Fitting a Minibinder to a Flavodoxin-like Protein

A surface that mixes greasy side chains with charged ones poses a problem: a binder must cover the former without stranding the latter away from water or a polar partner. The site on this flavodoxin-like domain-containing protein from Maricaulis was such a surface, with tryptophan, tyrosine and aliphatic residues lying beside arginines. Every structure here was computed, and every outcome is a model's prediction of interface quality, not a measurement.

Target sequence: MKTLVVYYSLTGTTRAVAEMIADQMNADLAEIGCTRYGRSAWGMIRAVYDSLRNNLPPIEPLARNVTAYDLVVVGGPIWASHPAPPVRRFLRQTVSRLPRTAVFLTHQGSPAEGALAEMEDIIGKSAAATLVARKADLDEPVMAEKVAAFALVLERHAGSG

Starting minibinder, 89 residues: QHHSKKSRSEAGEERLAKLFKKLFGADEVDEDFKEMFKEIARDEEEREALIKHFAKGFGLSYEEAKVILEVAFRWLLSNDDGFELEELQ

In silico complex, binder last:
Amino acid sequence: MKTLVVYYSLTGTTRAVAEMIADQMNADLAEIGCTRYGRSAWGMIRAVYDSLRNNLPPIEPLARNVTAYDLVVVGGPIWASHPAPPVRRFLRQTVSRLPRTAVFLTHQGSPAEGALAEMEDIIGKSAAATLVARKADLDEPVMAEKVAAFALVLERHAGSG
Amino acid sequence: QHHSKKSRSEAGEERLAKLFKKLFGADEVDEDFKEMFKEIARDEEEREALIKHFAKGFGLSYEEAKVILEVAFRWLLSNDDGFELEELQ
């Protein structure tokens, strides 16, 4: 099963989870490039504004072609109870070419249910699997367990086809 | 407010003022940022979302983030009217 992990990360938390998934699944990685959001206070105000307004920033062309894969895993942080705008932009502009799709979200304590539903609405179907990763758990055994369980669900479904 | 404060209260105010300047920098804020901030500030739920996100992003308590963002909002408006930072305290 040829797998691509596509992610957006501002502070590195999502990148770390994406790398764990890719290592577990022997997948390729591709980062969604977006320069609109910085780590400054003004950058955070813009991030919240775009998240609340469903504003979709420009993103760079992805380094990998999603049509070359059997499974695409898409993830990003939760900002203001929404998937970060670069992830929403990627999904909206890529959905017609996505193969089987799974999703993951990272957070620091925020509820994830609404953000997951938003991703599935854009995709137009239920995700093949979902992973919700709390930043505080990155260095804990529970994170590796969650990633392994996520991969197992995906491998069982893909193993049939 | 000038005469009722202890030395510790003055150090706390100085710490918040320095943090405000560090986080919001000395650079000019373009008009698009001003409008984004004003729109968020007009809605109570959006203010709450911003305060929470800001607190998490900079490792601040909710109360610290709220004060800093209130100061930033008033400072932003004062660039049109000559508002001074000391007036927010």

The binder's first three helices lay against a helical stretch of the target, from A41 to R53, and its neighbouring loops. Each step made substitutions in the binder and was compared with the template, the best design up to that point.

The first step, F24->M + V29->L, scored below the template. Binder F24, in helix 1, had rested on target A41, W42 and I45, while V29, in the following loop, also touched W42. The variant could not be placed reliably. Both replacements were hydrophobic, so shape may have mattered around the tryptophan, though neither was tested alone.

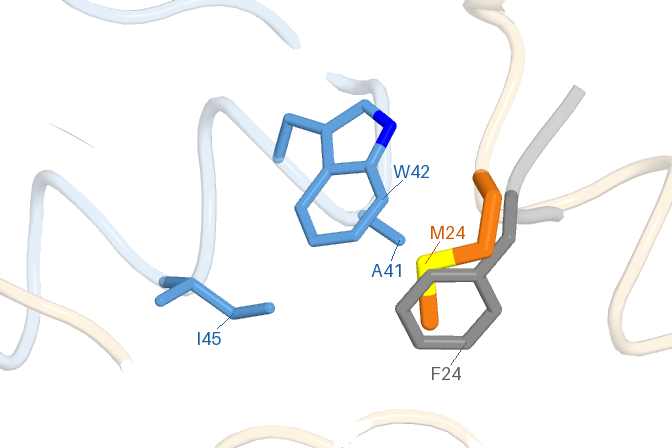
F24->M beside target A41, W42 and I45, with the old side chain gray, the new one orange and target residues blue. Here and below, any dashes link polar atoms that lie close in one sampled model; the discussion ignores those that don't recur across predictions.

D27->E scored level with the template and was not kept. Neither acid at this loop position made a lasting contact with the target, although binder F37 gained one with target W42.

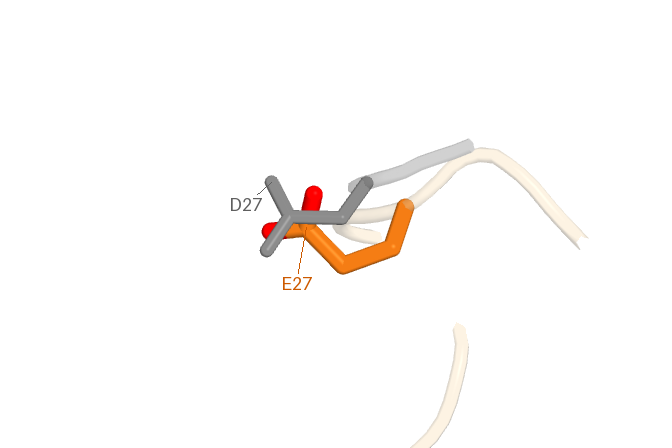
D27->E, with no target residue near enough to draw.

L23->P + F37->I + E46->Q came in below the template, and its binding mode was uncertain. Binder L23 had only grazed target A41, but proline could have disturbed helix 1. F37, in helix 2, had covered target I45, and E46, in helix 3, had touched target L52 and formed a salt bridge with R53, which neutral glutamine cannot do. Any of these might have contributed.

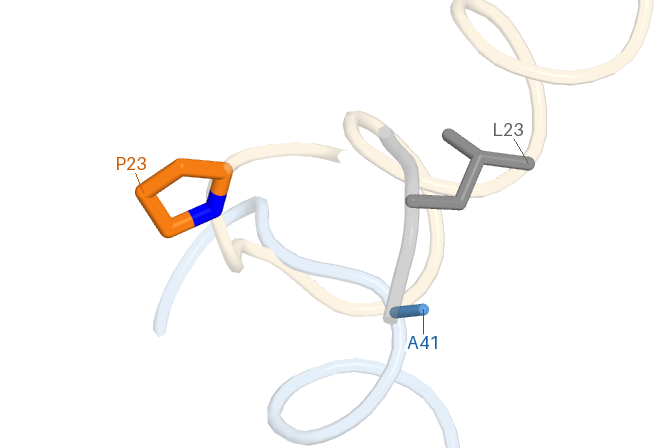
L23->P near target A41, with the variant overlaid on the earlier pose.

With M36->S + F58->E, the score fell far below the template's and no dependable pose emerged. Binder M36, in helix 2, had lain against target R46 and Y49, and F58, in helix 3, against S40, A41 and M44. A small alcohol and an acid were probably poor replacements for that nonpolar cover.

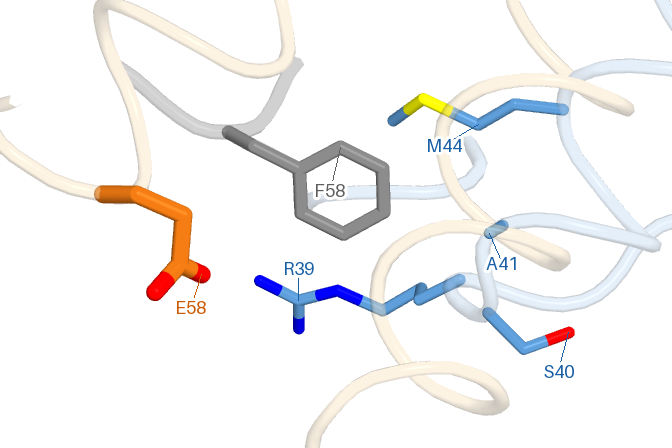
F58->E near target R39, S40, A41 and M44, overlaid on the earlier pose.

M36->V by itself also scored far below the template, again without a trustworthy pose. Hydrophobicity alone was therefore insufficient. Valine is short, branches near the backbone and suits helices less well, so it probably could not reproduce methionine's reach to target R46 and Y49.

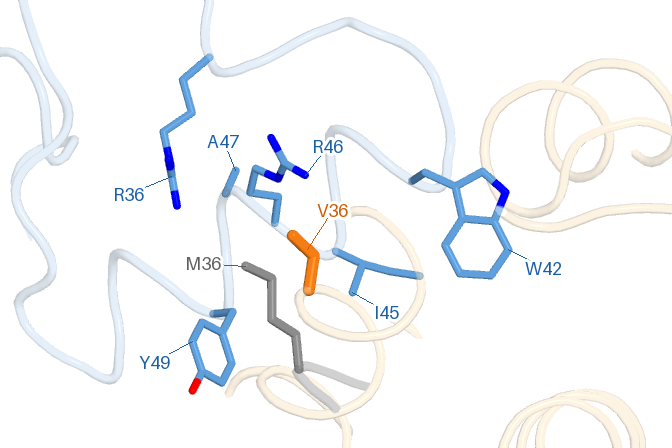
M36->V near target R46 and Y49, overlaid on the earlier pose.

H3->F + I68->L scored above the template and replaced it. Neither position, one near the N terminus and the other in helix 4, touched the target consistently before or after, and binder F24 lost its contact with target I45. The contacts did not explain the gain.

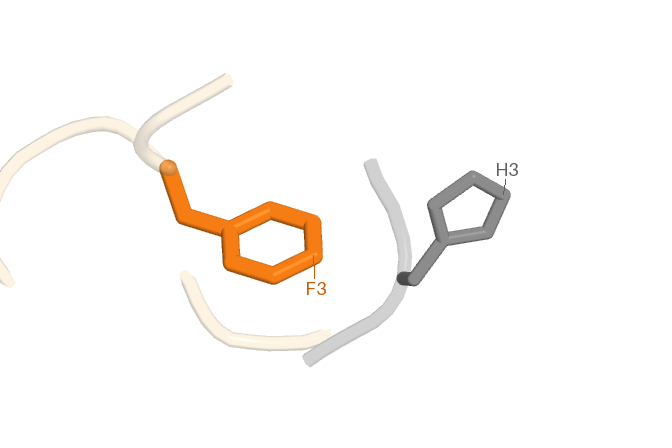
H3->F, with the old binder overlaid on the new pose and no target residue near enough to draw.

M36->W + L50->W landed far below the new template. Binder M36 had been resting on target Y49, and L50, in helix 3, on I45 and V48. The model found no convincing placement, perhaps because rigid indole rings needed more room than these closely packed positions offered.

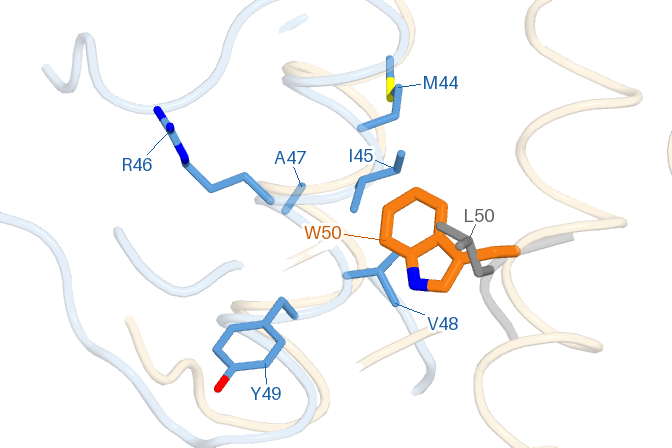
L50->W near target I45 and V48, overlaid on the earlier pose.

F24->Q + V29->Y + F54->L scored far below the template as well, leaving the pose unresolved. Binder F24 and V29 had packed against target W42, and F24 and the helix 3 residue F54 against A41. Added polarity, added bulk and lost aromatic surface were all plausible causes.

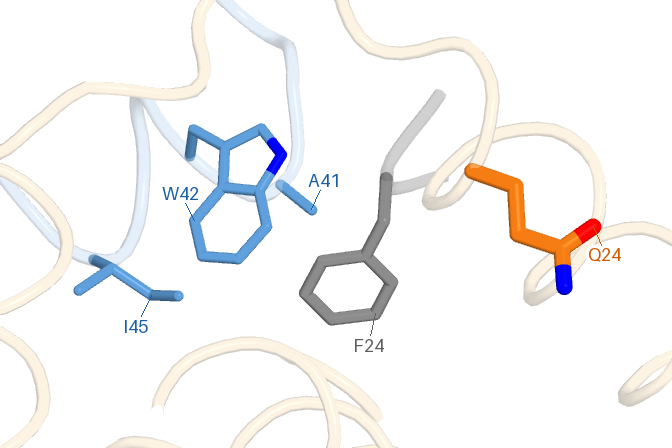
F24->Q near target A41, W42 and I45, overlaid on the earlier pose.

For F37->M + H53->V, the score was below the template's and the pose doubtful. Binder F37 had covered target I45, while H53, in helix 3, had reached M44, V48 and W79. Valine may have been too short for that span, but the lost phenyl ring could equally have been responsible.

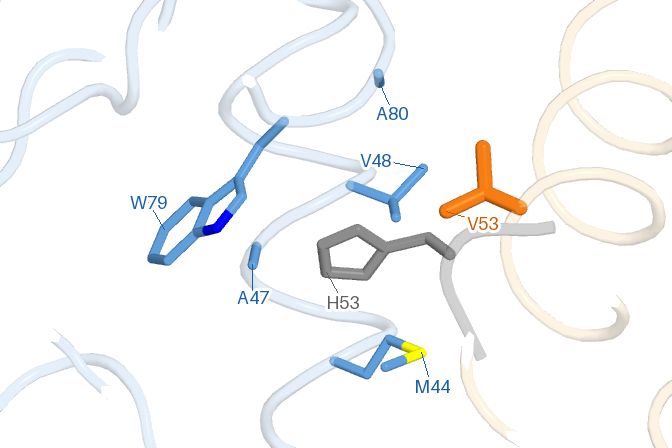
H53->V beside target M44, V48, W79 and A80.

M36->W + I40->W scored far below the template and could not be docked with confidence. Both helix 2 residues had leaned on target Y49, which the tryptophans probably crowded. Smaller and larger replacements for binder M36 had now fared badly, suggesting a need for a long, slender side chain, although only valine had been tried alone.

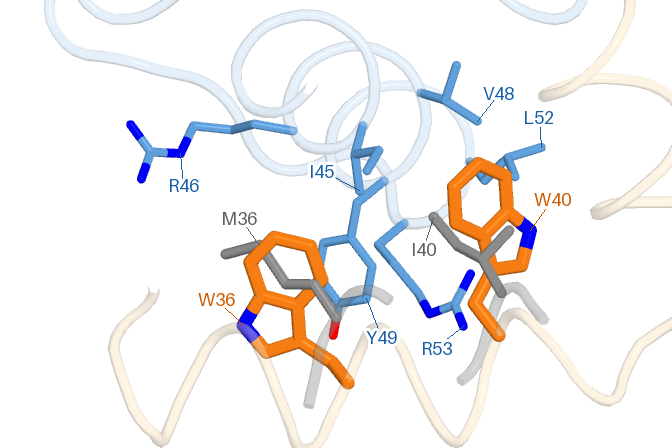
I40->W + M36->W around target Y49, overlaid on the earlier pose.

F33->D scored far above the template and was carried forward. The binder's phenylalanine, in helix 2, had packed against target W42 and R46. Aspartate preserved both contacts and added a salt bridge to R46; elsewhere, binder F37 gained contact with W42 as L76 lost it. The gain could be assigned to this single substitution, and its likely basis was that a carboxylate complemented the arginine better than a phenyl ring did.

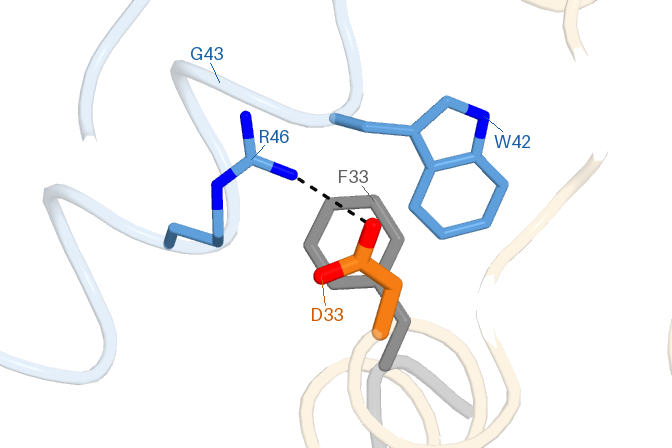
F33->D beside target W42, G43 and R46.

D27->E + H53->E + G59->N scored above that template and became the next one. Binder E27 now hydrogen-bonded to target S40 and packed on W42. E53 gave up histidine's contact with target M44, kept V48 and W79, and reached A80, hydrogen-bonding to its backbone. N59, in a loop, had no stable contact. The new hydrogen bonds may have helped, but credit could not be divided, and D27->E alone had made no difference in an earlier background.

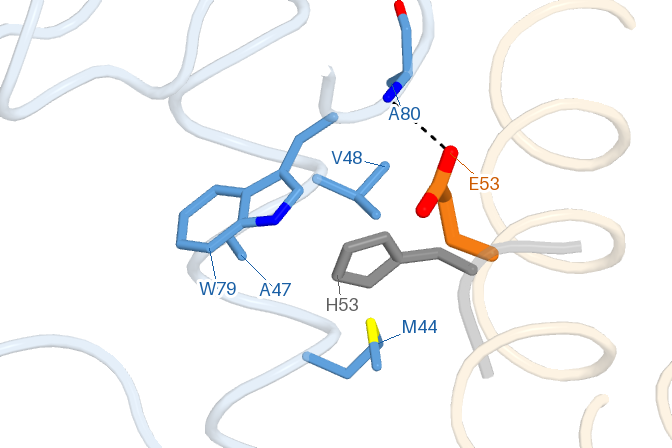
H53->E beside target M44, V48, W79 and A80.

E46->L dropped below the template. Leucine still touched target L52 and added Y49, but surrendered the salt bridge to R53. Binder E27 gained a salt bridge to target R46, while D33 lost contact with W42 and E53 lost both W79 and its hydrogen bond to A80. Extra nonpolar packing apparently did not repay the lost charge pair and the accompanying shifts.

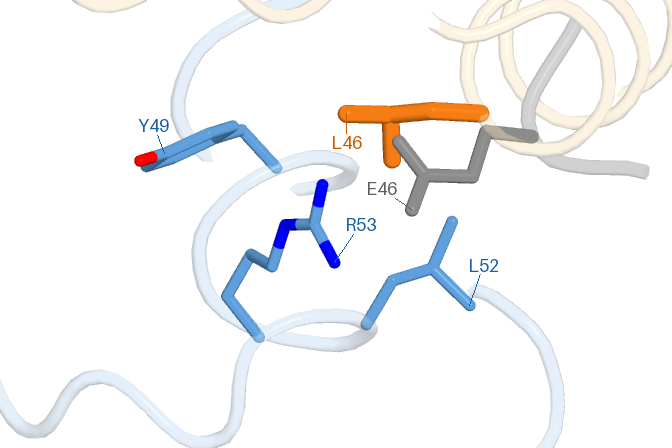
E46->L beside target Y49, L52 and R53.

E39->D left the score about where it was, and the template stayed. In helix 2, the binder's glutamate had packed on target Y49, hydrogen-bonded to it and formed a salt bridge with R53. The shorter aspartate retained only the packing, and binder E27 lost its hydrogen bond to target S40. These polar contacts seemed dispensable, possibly because binder E46 still paired with R53.

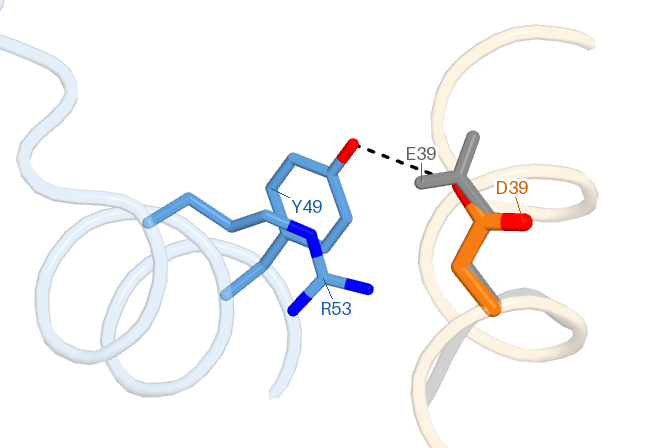
E39->D beside target Y49 and R53.

E39->D + G57->D scored below the template. Here binder D39 kept both packing and a hydrogen bond with target Y49, though not the salt bridge. D57, in helix 3, pressed on target M44, which glycine had scarcely brushed, and binder E53 lost contact with W79. Since E39->D alone had been neutral, the likelier cost was placing a charge against the methionine.

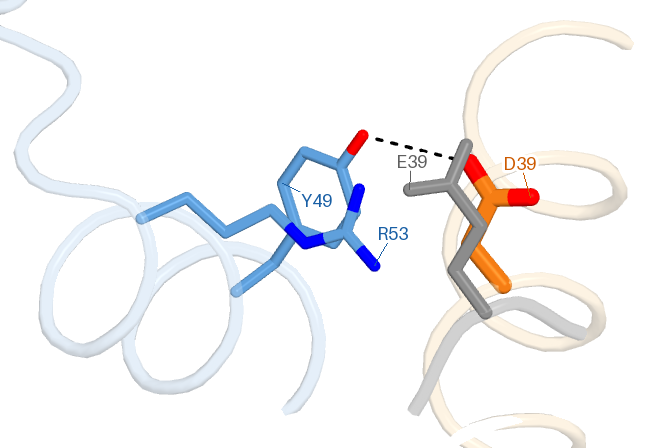
E39->D, from the variant also carrying G57->D, beside target Y49 and R53.

E39->T + E53->M scored on a par with the template and was not adopted. Binder T39 merely packed on target Y49. M53 lost the contact and hydrogen bond with target A80, but covered M44, V48 and W79, as histidine once had. Nonpolar packing may have made up for the hydrogen bond.

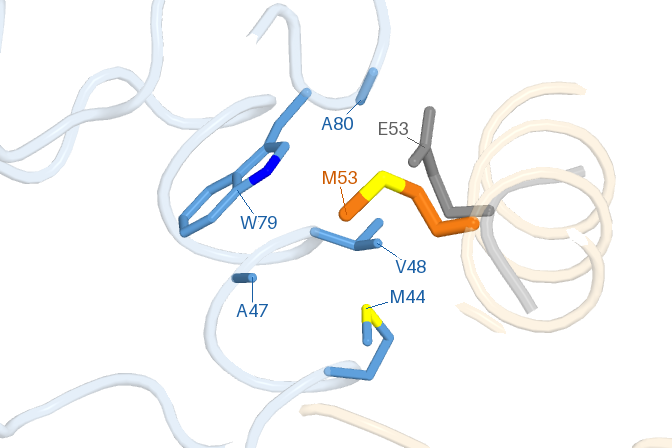
E53->M beside target M44, V48, W79 and A80.

The best design overall thus carried H3->F + D27->E + F33->D + H53->E + G59->N + I68->L. It scored far above the starting design, with a confidently predicted interface.

Final sequence: QHFSKKSRSEAGEERLAKLFKKLFGAEEVDEDDKEMFKEIARDEEEREALIKEFAKGFNLSYEEAKVLLEVAFRWLLSNDDGFELEELQ

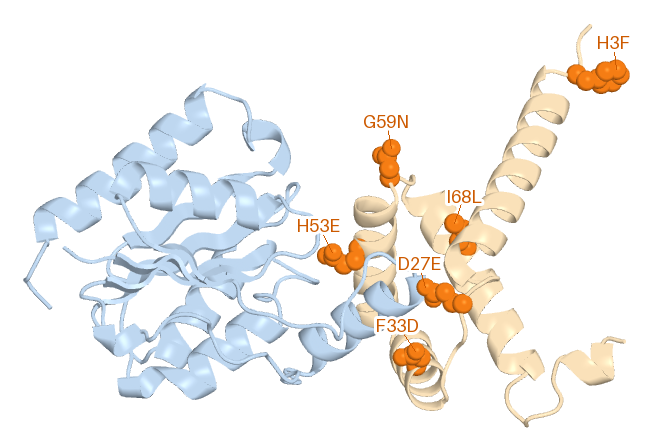
The final complex, with the target pale blue, the binder pale orange and side chains that differ from the start as orange spheres.

The predictions favored a hydrophobic core bordered by well-placed acids. Binder F24, V29, F37, L50, F54 and F58 covered target A41, W42, M44, I45 and V48, while M36 and I40 flanked Y49. Evidence for keeping these residues was direct for M36 and came from combined substitutions for the rest. Binder position 33 favored aspartate facing target R46, and position 46 glutamate facing R53. Position 39 tolerated shorter polar residues, and position 53 accepted glutamate or methionine against target V48 and W79. The changes to avoid, by these predictions, were shortening M36, forcing tryptophan into the core, making core residues polar, removing the charge at binder position 46 and, probably, setting an acid against target M44.